Q: What are we starting from?

A: An antibody Fv, heavy chain (HC) plus light chain (LC), and its target, mitochondrial cytochrome c oxidase assembly factor 4 homolog from Neoptera. Each chain is numbered sequentially.

Target: MLDFWRKEEPKQDEDEDPVTRLMKQTGCLELHHEVQYCIAERKDWRLCQEEVKKFRSCMDAYNAKRKESLK

Starting design: VH: EVQLVESGGGLVQPKGSLKLSCATSGFTFSDDSMHWVRQAPGKDLEWVARISNKAMNYATYYAASVKDRITISRDDSQSMLYLEMNSLRSEDTAMYYCVRENVATFPGKSDFWGQGTTLTVSS VL: EIQMTQTTSSLSASLGDRVTISCRASQDVGSYLNWYQQQPDGAVKLLIYYAFMLRSGVPSRFSGSGSGTDYSLTITNLEQEDIATYFCQQRSEDPWTFGGGTKLEIK

Backbone model:
Amino acid sequence: MLDFWRKEEPKQDEDEDPVTRLMKQTGCLELHHEVQYCIAERKDWRLCQEEVKKFRSCMDAYNAKRKESLK
Amino acid sequence: EVQLVESGGGLVQPKGSLKLSCATSGFTFSDDSMHWVRQAPGKDLEWVARISNKAMNYATYYAASVKDRITISRDDSQSMLYLEMNSLRSEDTAMYYCVRENVATFPGKSDFWGQGTTLTVSS
Amino acid sequence: EIQMTQTTSSLSASLGDRVTISCRASQDVGSYLNWYQQQPDGAVKLLIYYAFMLRSGVPSRFSGSGSGTDYSLTITNLEQEDIATYFCQQRSEDPWTFGGGTKLEIK
């Protein structure tokens, strides 16, 4: 059962909040979910450093690419 | 609803001692990392100490400016956070905030601050 | 530890204006940066986490931007209740460090 965690999560994907929409645009949504999953499992984001590092690297690459296109 | 209520502030003599308390409710206290943050009159906010949650084995961390003079502790059965301060100095005069770090969600998303309690160290 | 700098200590603006408050970190904080509103009575409220994610319940006229070491908070259509001090905080690493704050006054 992939949804074992009793979390306060969005169930209205058609009215998705701006954060989720932005994550889809960055291409980092899957890594964002991996961070959330790790946090739900380990109960502290400090125990999820590998997932956080991968997500941060993805966001950094997006931001660098976006900054170059704005030149 | 999340509530953080600090107490135990007041006027104290230099070199004295004081214990601040933070009563919490509306969340699973044992899941969260807890902090004390202070602000002296007209000064910047300064992080003071952290005590981690049960998953991190309640590890404690202190700012260099207060190390060896303070002890952060928690009582998960009563949902209470404490800051015990000894050898008080005039520079310890500040508003002290109890801060919840919800570490079971994305960093920063559900951080919550109490309204603070004031400690004044007389000259 | 990471130094956070807000070079503007106070701002005066008119109702309905748009203002931008800047925050600079001494090293890359990876967008792990919060913006807070501190009321005159000292009450502190989270506005934005992760540099640009609006906390639930905060009006959409608040927004955050930036990356790396340079971040900004933008407030549009200023209202009377926006009289407050705004500060940034990095939480990329311990210890948490805070900007010196920008006091917003509305004329």

Q: How does it sit?

A: It has no reliable placement on the target. All structures and binding effects here are computed estimates, not measurements.

Q: Tell me whether the variant with HC A104R and LC G30E, F52Y and M53F gains or loses predicted affinity.

A: With no initial contacts to go on, it gains greatly and becomes the working design. LC Phe53 nestles among target Val19, Leu22, Met23, His32 and Phe55. LC Glu30 forms a salt bridge with target Arg56, and LC Tyr52 lies against target Met59 and hydrogen-bonds to Asn63. HC Arg104 touches target Lys43 despite their like charges. Covering a greasy patch and pairing charges plausibly help, but no single edit can take the credit.

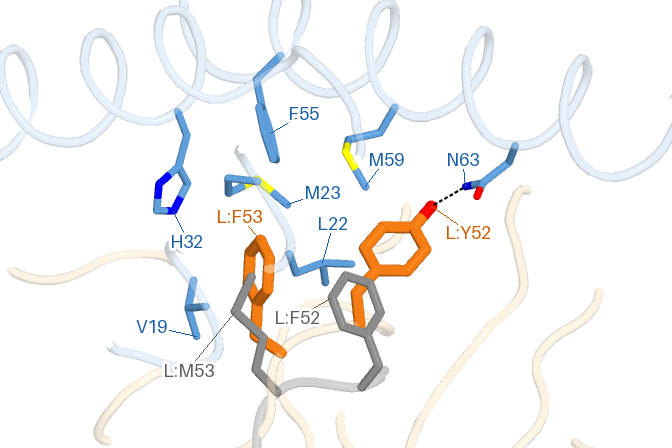
LC M53F and F52Y beside target Val19, Leu22, Met23, His32, Phe55, Met59 and Asn63, with old side chains gray, new ones orange and target residues blue. The close-ups each come from a single predicted structure, whose polar contacts are dashed; a bond that most other predictions lack is treated as absent in the text.

Q: Can I order LC F53H, at the ring touching that patch, without worrying about losing binding?

A: No, predicted binding drops sharply, and no dependable pose remains. Histidine is smaller and more polar, so it probably suits this largely hydrophobic helical surface poorly.

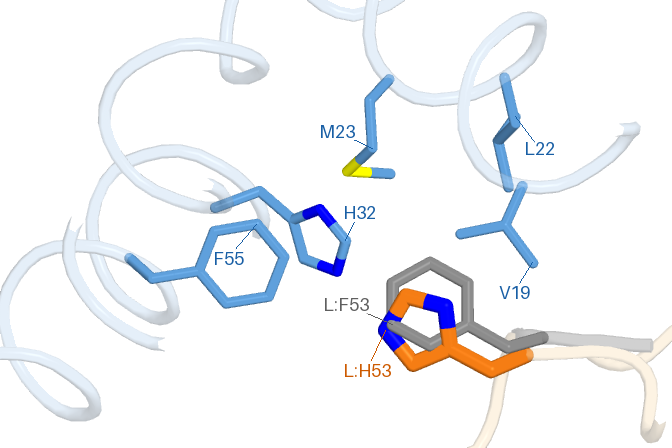
LC F53H overlaid on the earlier pose, near target Val19, Leu22, Met23, His32 and Phe55.

Q: HC Asn102 grazes target Trp45. Which direction does predicted affinity move with N102R?

A: Upward, and this variant becomes the working design. The arginine also only grazes Trp45, so the contacts don't explain the gain.

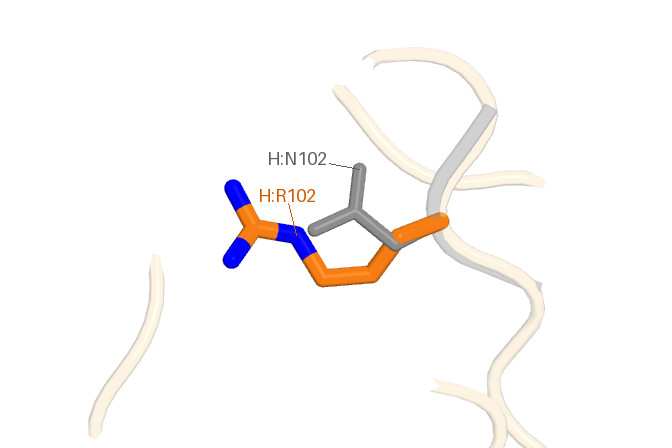
HC N102R, with no target residue close enough to draw.

Q: LC Tyr32 rests on target Trp45 and hydrogen-bonds to Gln49. Could I trouble you to assess whether Y32H makes a better or worse binder?

A: A worse one, by prediction. Histidine keeps the Trp45 contact but loses the hydrogen bond, probably because it lacks tyrosine's reach.

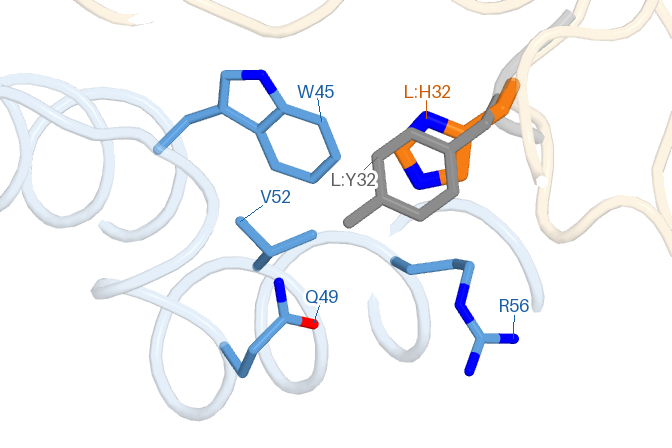
LC Y32H near target Trp45, Gln49, Val52 and Arg56.

Q: In which direction do HC R104Y and F106Y with LC S31Y and Y32I push binding? Besides the Arg104 and Tyr32 contacts, HC Phe106 sits against target His32, Val35 and Phe55, and LC Ser31 brushes Arg56.

A: Steeply downward in the prediction. HC Tyr104 still touches target Lys43. HC Tyr106 hydrogen-bonds to target His32 but leaves Phe55. LC Tyr31 spreads over target Arg56, Met59 and Asp60 and adds several hydrogen bonds, while LC Ile32 keeps Trp45 but cannot bond to Gln49. The losses may outweigh the additions, though the four edits cannot be separated.

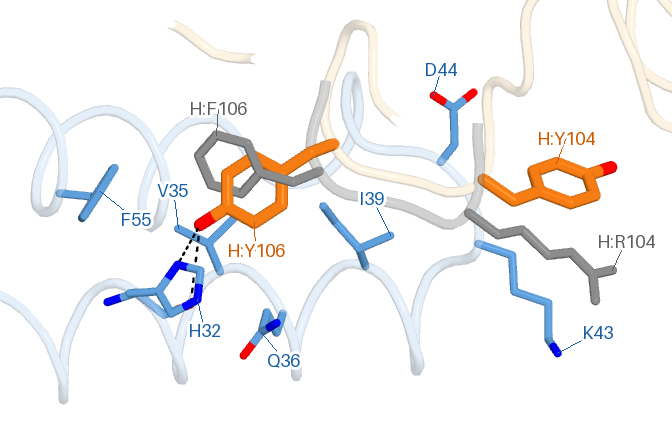
HC F106Y and R104Y near target His32, Val35, Ile39, Lys43 and Phe55.

Q: HC Ser52 makes no consistent target contact. Tell me whether the S52D variant gains or loses affinity.

A: Neither; predicted affinity is about unchanged, and the edit is not kept. The aspartate forms a salt bridge with target Arg46, but HC Glu101 loses its own bridge to Arg46 and its hydrogen bond to Trp45. One acid seems merely to displace another.

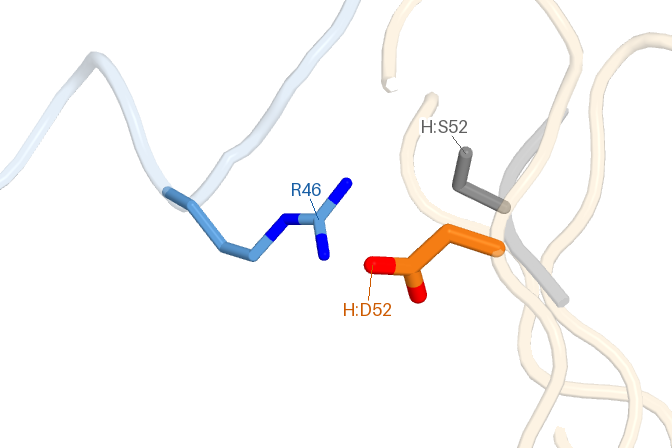
HC S52D beside target Arg46.

Q: Can I order HC R50V and T105I with LC Y32V and Y49F without losing binding? HC Arg50 lies near the like-charged target Arg46, and HC Thr105 skims Ile39 and Trp45. LC Tyr32 holds target Trp45 and Gln49, and LC Tyr49 skims Val19.

A: No, expected binding falls a long way, and the placement becomes uncertain. Removing a possible repulsion does not rescue this combination. Valine cannot make Tyr32's hydrogen bond, which may be part of the cost.

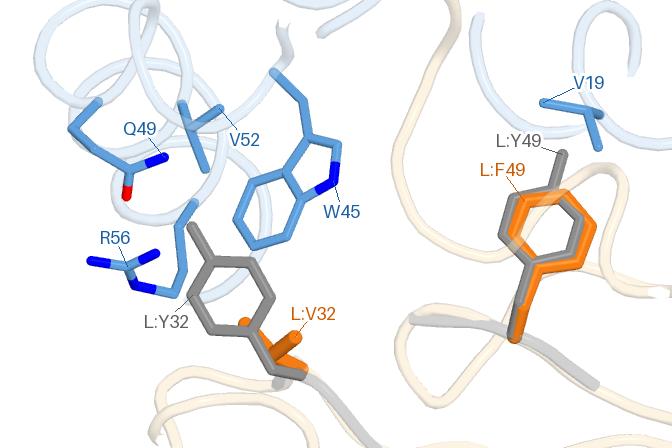
LC Y32V and Y49F overlaid on the earlier pose, near target Val19, Trp45, Gln49, Val52 and Arg56.

Q: LC Glu30 lies along target Arg56 and pairs with its charge. Which direction does predicted affinity move with E30W?

A: Far downward. Tryptophan still leans on Arg56, but the salt bridge is gone. LC Tyr32 also trades its bond to target Gln49 for contact with Val52. Bulk apparently cannot substitute for the charge.

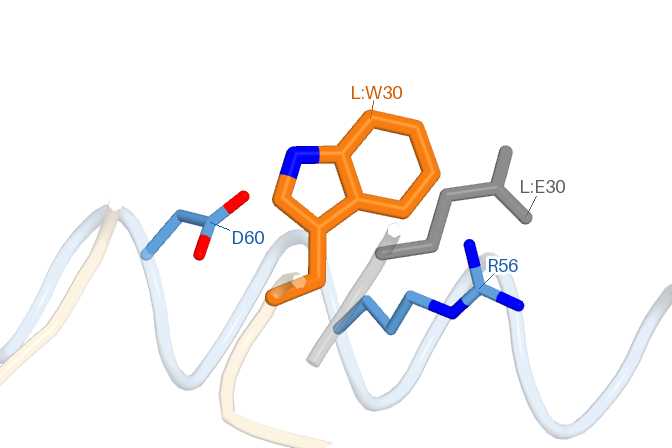
LC E30W near target Arg56 and Asp60.

Q: HC Glu101 hydrogen-bonds to target Trp45 and bridges to Arg46. Does E101L make a better or worse binder?

A: A much worse predicted binder, with no settled pose. Leucine is similar in size but can make neither interaction, which suggests that the carboxylate helps anchor this loop.

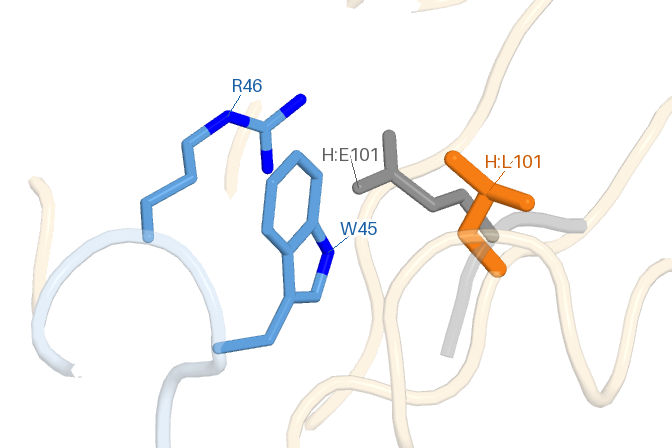
HC E101L overlaid on the earlier pose, near target Trp45 and Arg46.

Q: In which direction do HC R50D, E101Y, T105W and F106Y push binding? The first two positions face target Arg46, Thr105 skims Ile39 and Trp45, and Phe106 meets His32, Val35 and Phe55.

A: Strongly downward by prediction, leaving no trustworthy pose. An acid at HC 50 might complement target Arg46, but here it comes with the loss of Glu101 and two enlarged side chains, so its own effect is unknown.

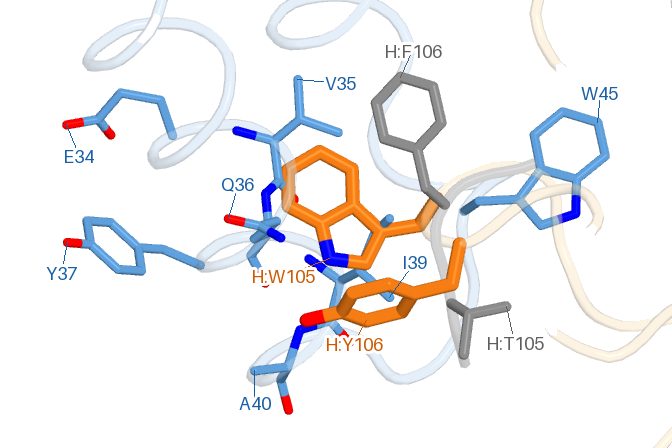
HC F106Y and T105W overlaid on the earlier pose, near target Val35, Gln36, Ile39 and Trp45.

Q: LC Glu93 has no lasting target contact. Tell me whether the E93Q variant gains or loses affinity.

A: Neither; computed affinity stays about level, and Glu93 remains. Glutamine finds no steady partner either, so this charge seems to matter little.

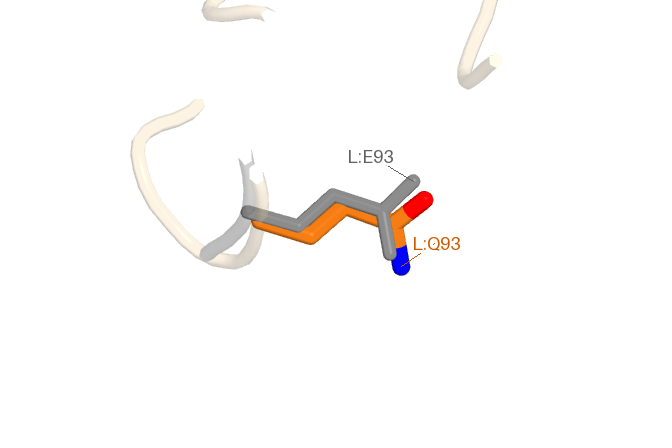
LC E93Q, with no target residue within drawing range.

Q: Can I order LC E30T, Y32F, Y52I and L54F without losing binding? The old residues touch target Arg56, Trp45 and Gln49, Met59, and Pro18, respectively.

A: No, modelled binding drops heavily, and the pose shifts. LC Thr30 hydrogen-bonds to target Arg56 without a salt bridge, and LC Phe32 moves onto Arg56. LC Ile52 only grazes target Leu22, while LC Phe54 stays on Pro18. HC Arg50 now touches target Arg46, and HC Met56 reaches Asp44 and Leu47, but LC Phe53 loses target His32 and Phe55. Several anchors loosening together probably explains the drop.

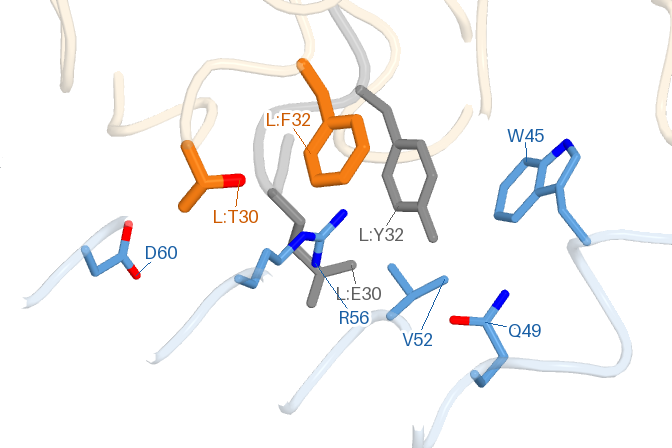
LC Y32F and E30T near target Trp45, Gln49, Val52, Arg56 and Asp60.

Q: Which direction does affinity move with HC E101Q, V103N and P107V plus LC R91F? Glu101 holds target Trp45 and Arg46. Val103 rests on target Asp44 and bonds backbone to backbone with Trp45, which Pro107 presses against and Arg91 brushes.

A: Far downward in the prediction, with no reliable placement. All four edits surround target Trp45. Glutamine lacks the charge for the Arg46 bridge, a plausible contributor, but the blame cannot be apportioned.

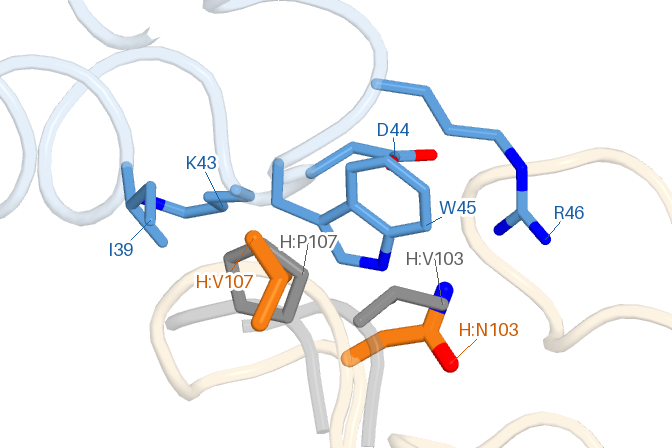
HC V103N and P107V overlaid on the earlier pose, near target Ile39, Lys43, Asp44, Trp45 and Arg46.

Q: LC Ser31 just brushes target Arg56. Does S31W make a better or worse binder?

A: A worse one, as modelled. Tryptophan covers target Arg56, Met59 and Asp60 and hydrogen-bonds to Asp60. LC Ser67 also bonds to Asp60, and LC Tyr50 reaches target Val52. However, LC Glu30 loses its salt bridge and LC Tyr52 leaves Met59. The large ring seems to displace more useful contacts than it adds.

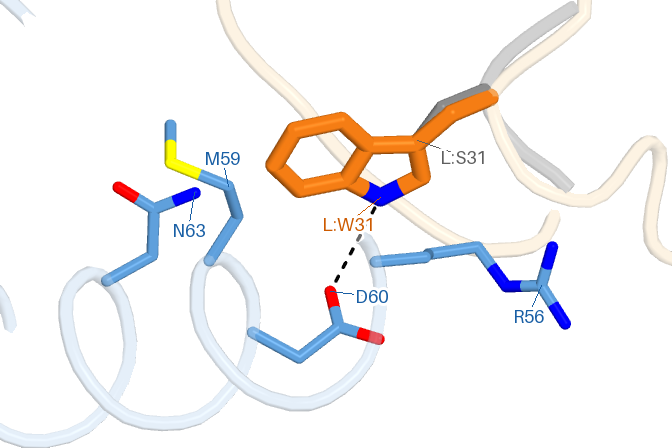
LC S31W near target Arg56, Met59, Asp60 and Asn63.

Q: HC Pro107 presses against target Trp45. In which direction does P107V alone push predicted binding?

A: Sharply downward. Valine makes no steady contact. HC Arg50 and Met56 pick up contacts around target Arg46, but LC Tyr32 loses Gln49 and LC Phe53 loses His32 and Phe55. Proline's rigid ring probably shapes the loop in a way that seats both chains.

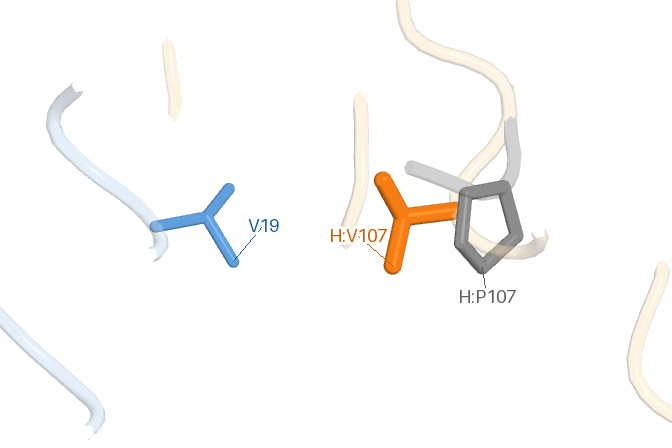
HC P107V, with the earlier binder overlaid on the new pose and target Val19 drawn.

Q: Which design is best overall?

A: The one carrying HC N102R and A104R with LC G30E, F52Y and M53F. It is predicted to bind far better than the start, with moderate confidence in its interface.

Final design: VH: EVQLVESGGGLVQPKGSLKLSCATSGFTFSDDSMHWVRQAPGKDLEWVARISNKAMNYATYYAASVKDRITISRDDSQSMLYLEMNSLRSEDTAMYYCVRERVRTFPGKSDFWGQGTTLTVSS VL: EIQMTQTTSSLSASLGDRVTISCRASQDVESYLNWYQQQPDGAVKLLIYYAYFLRSGVPSRFSGSGSGTDYSLTITNLEQEDIATYFCQQRSEDPWTFGGGTKLEIK

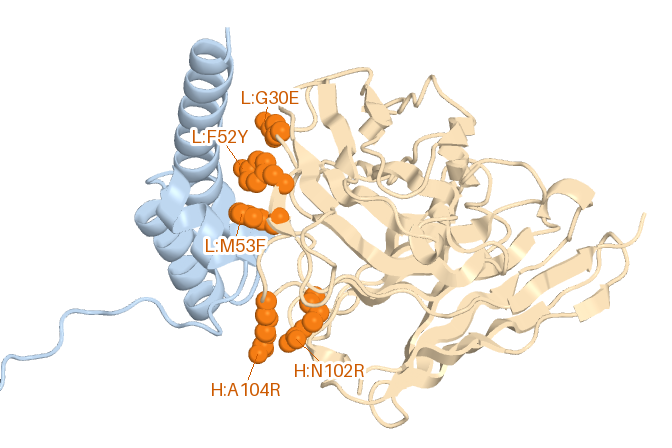
The whole final complex, target pale blue and binder pale orange, with side chains that differ from the start as orange spheres.

Q: What does this target want from a binder?

A: The predictions favor a hydrophobic ring at LC 53 for the patch around target Leu22 and Phe55, and acids at LC 30 and HC 101 for target Arg56 and Arg46. Around target Trp45, they favor proline at HC 107 and tyrosine at LC 32, which also reaches Gln49. Arginine at HC 102 helps for unclear reasons. HC Val103, Arg104 and Phe106 and LC Tyr50, Tyr52 and Leu54 fill out the interface, though none is tested alone.

The predictions argue against histidine at LC 53 or 32, removing either acid, and a bulky ring at LC 31. New contacts offer little when they displace established ones.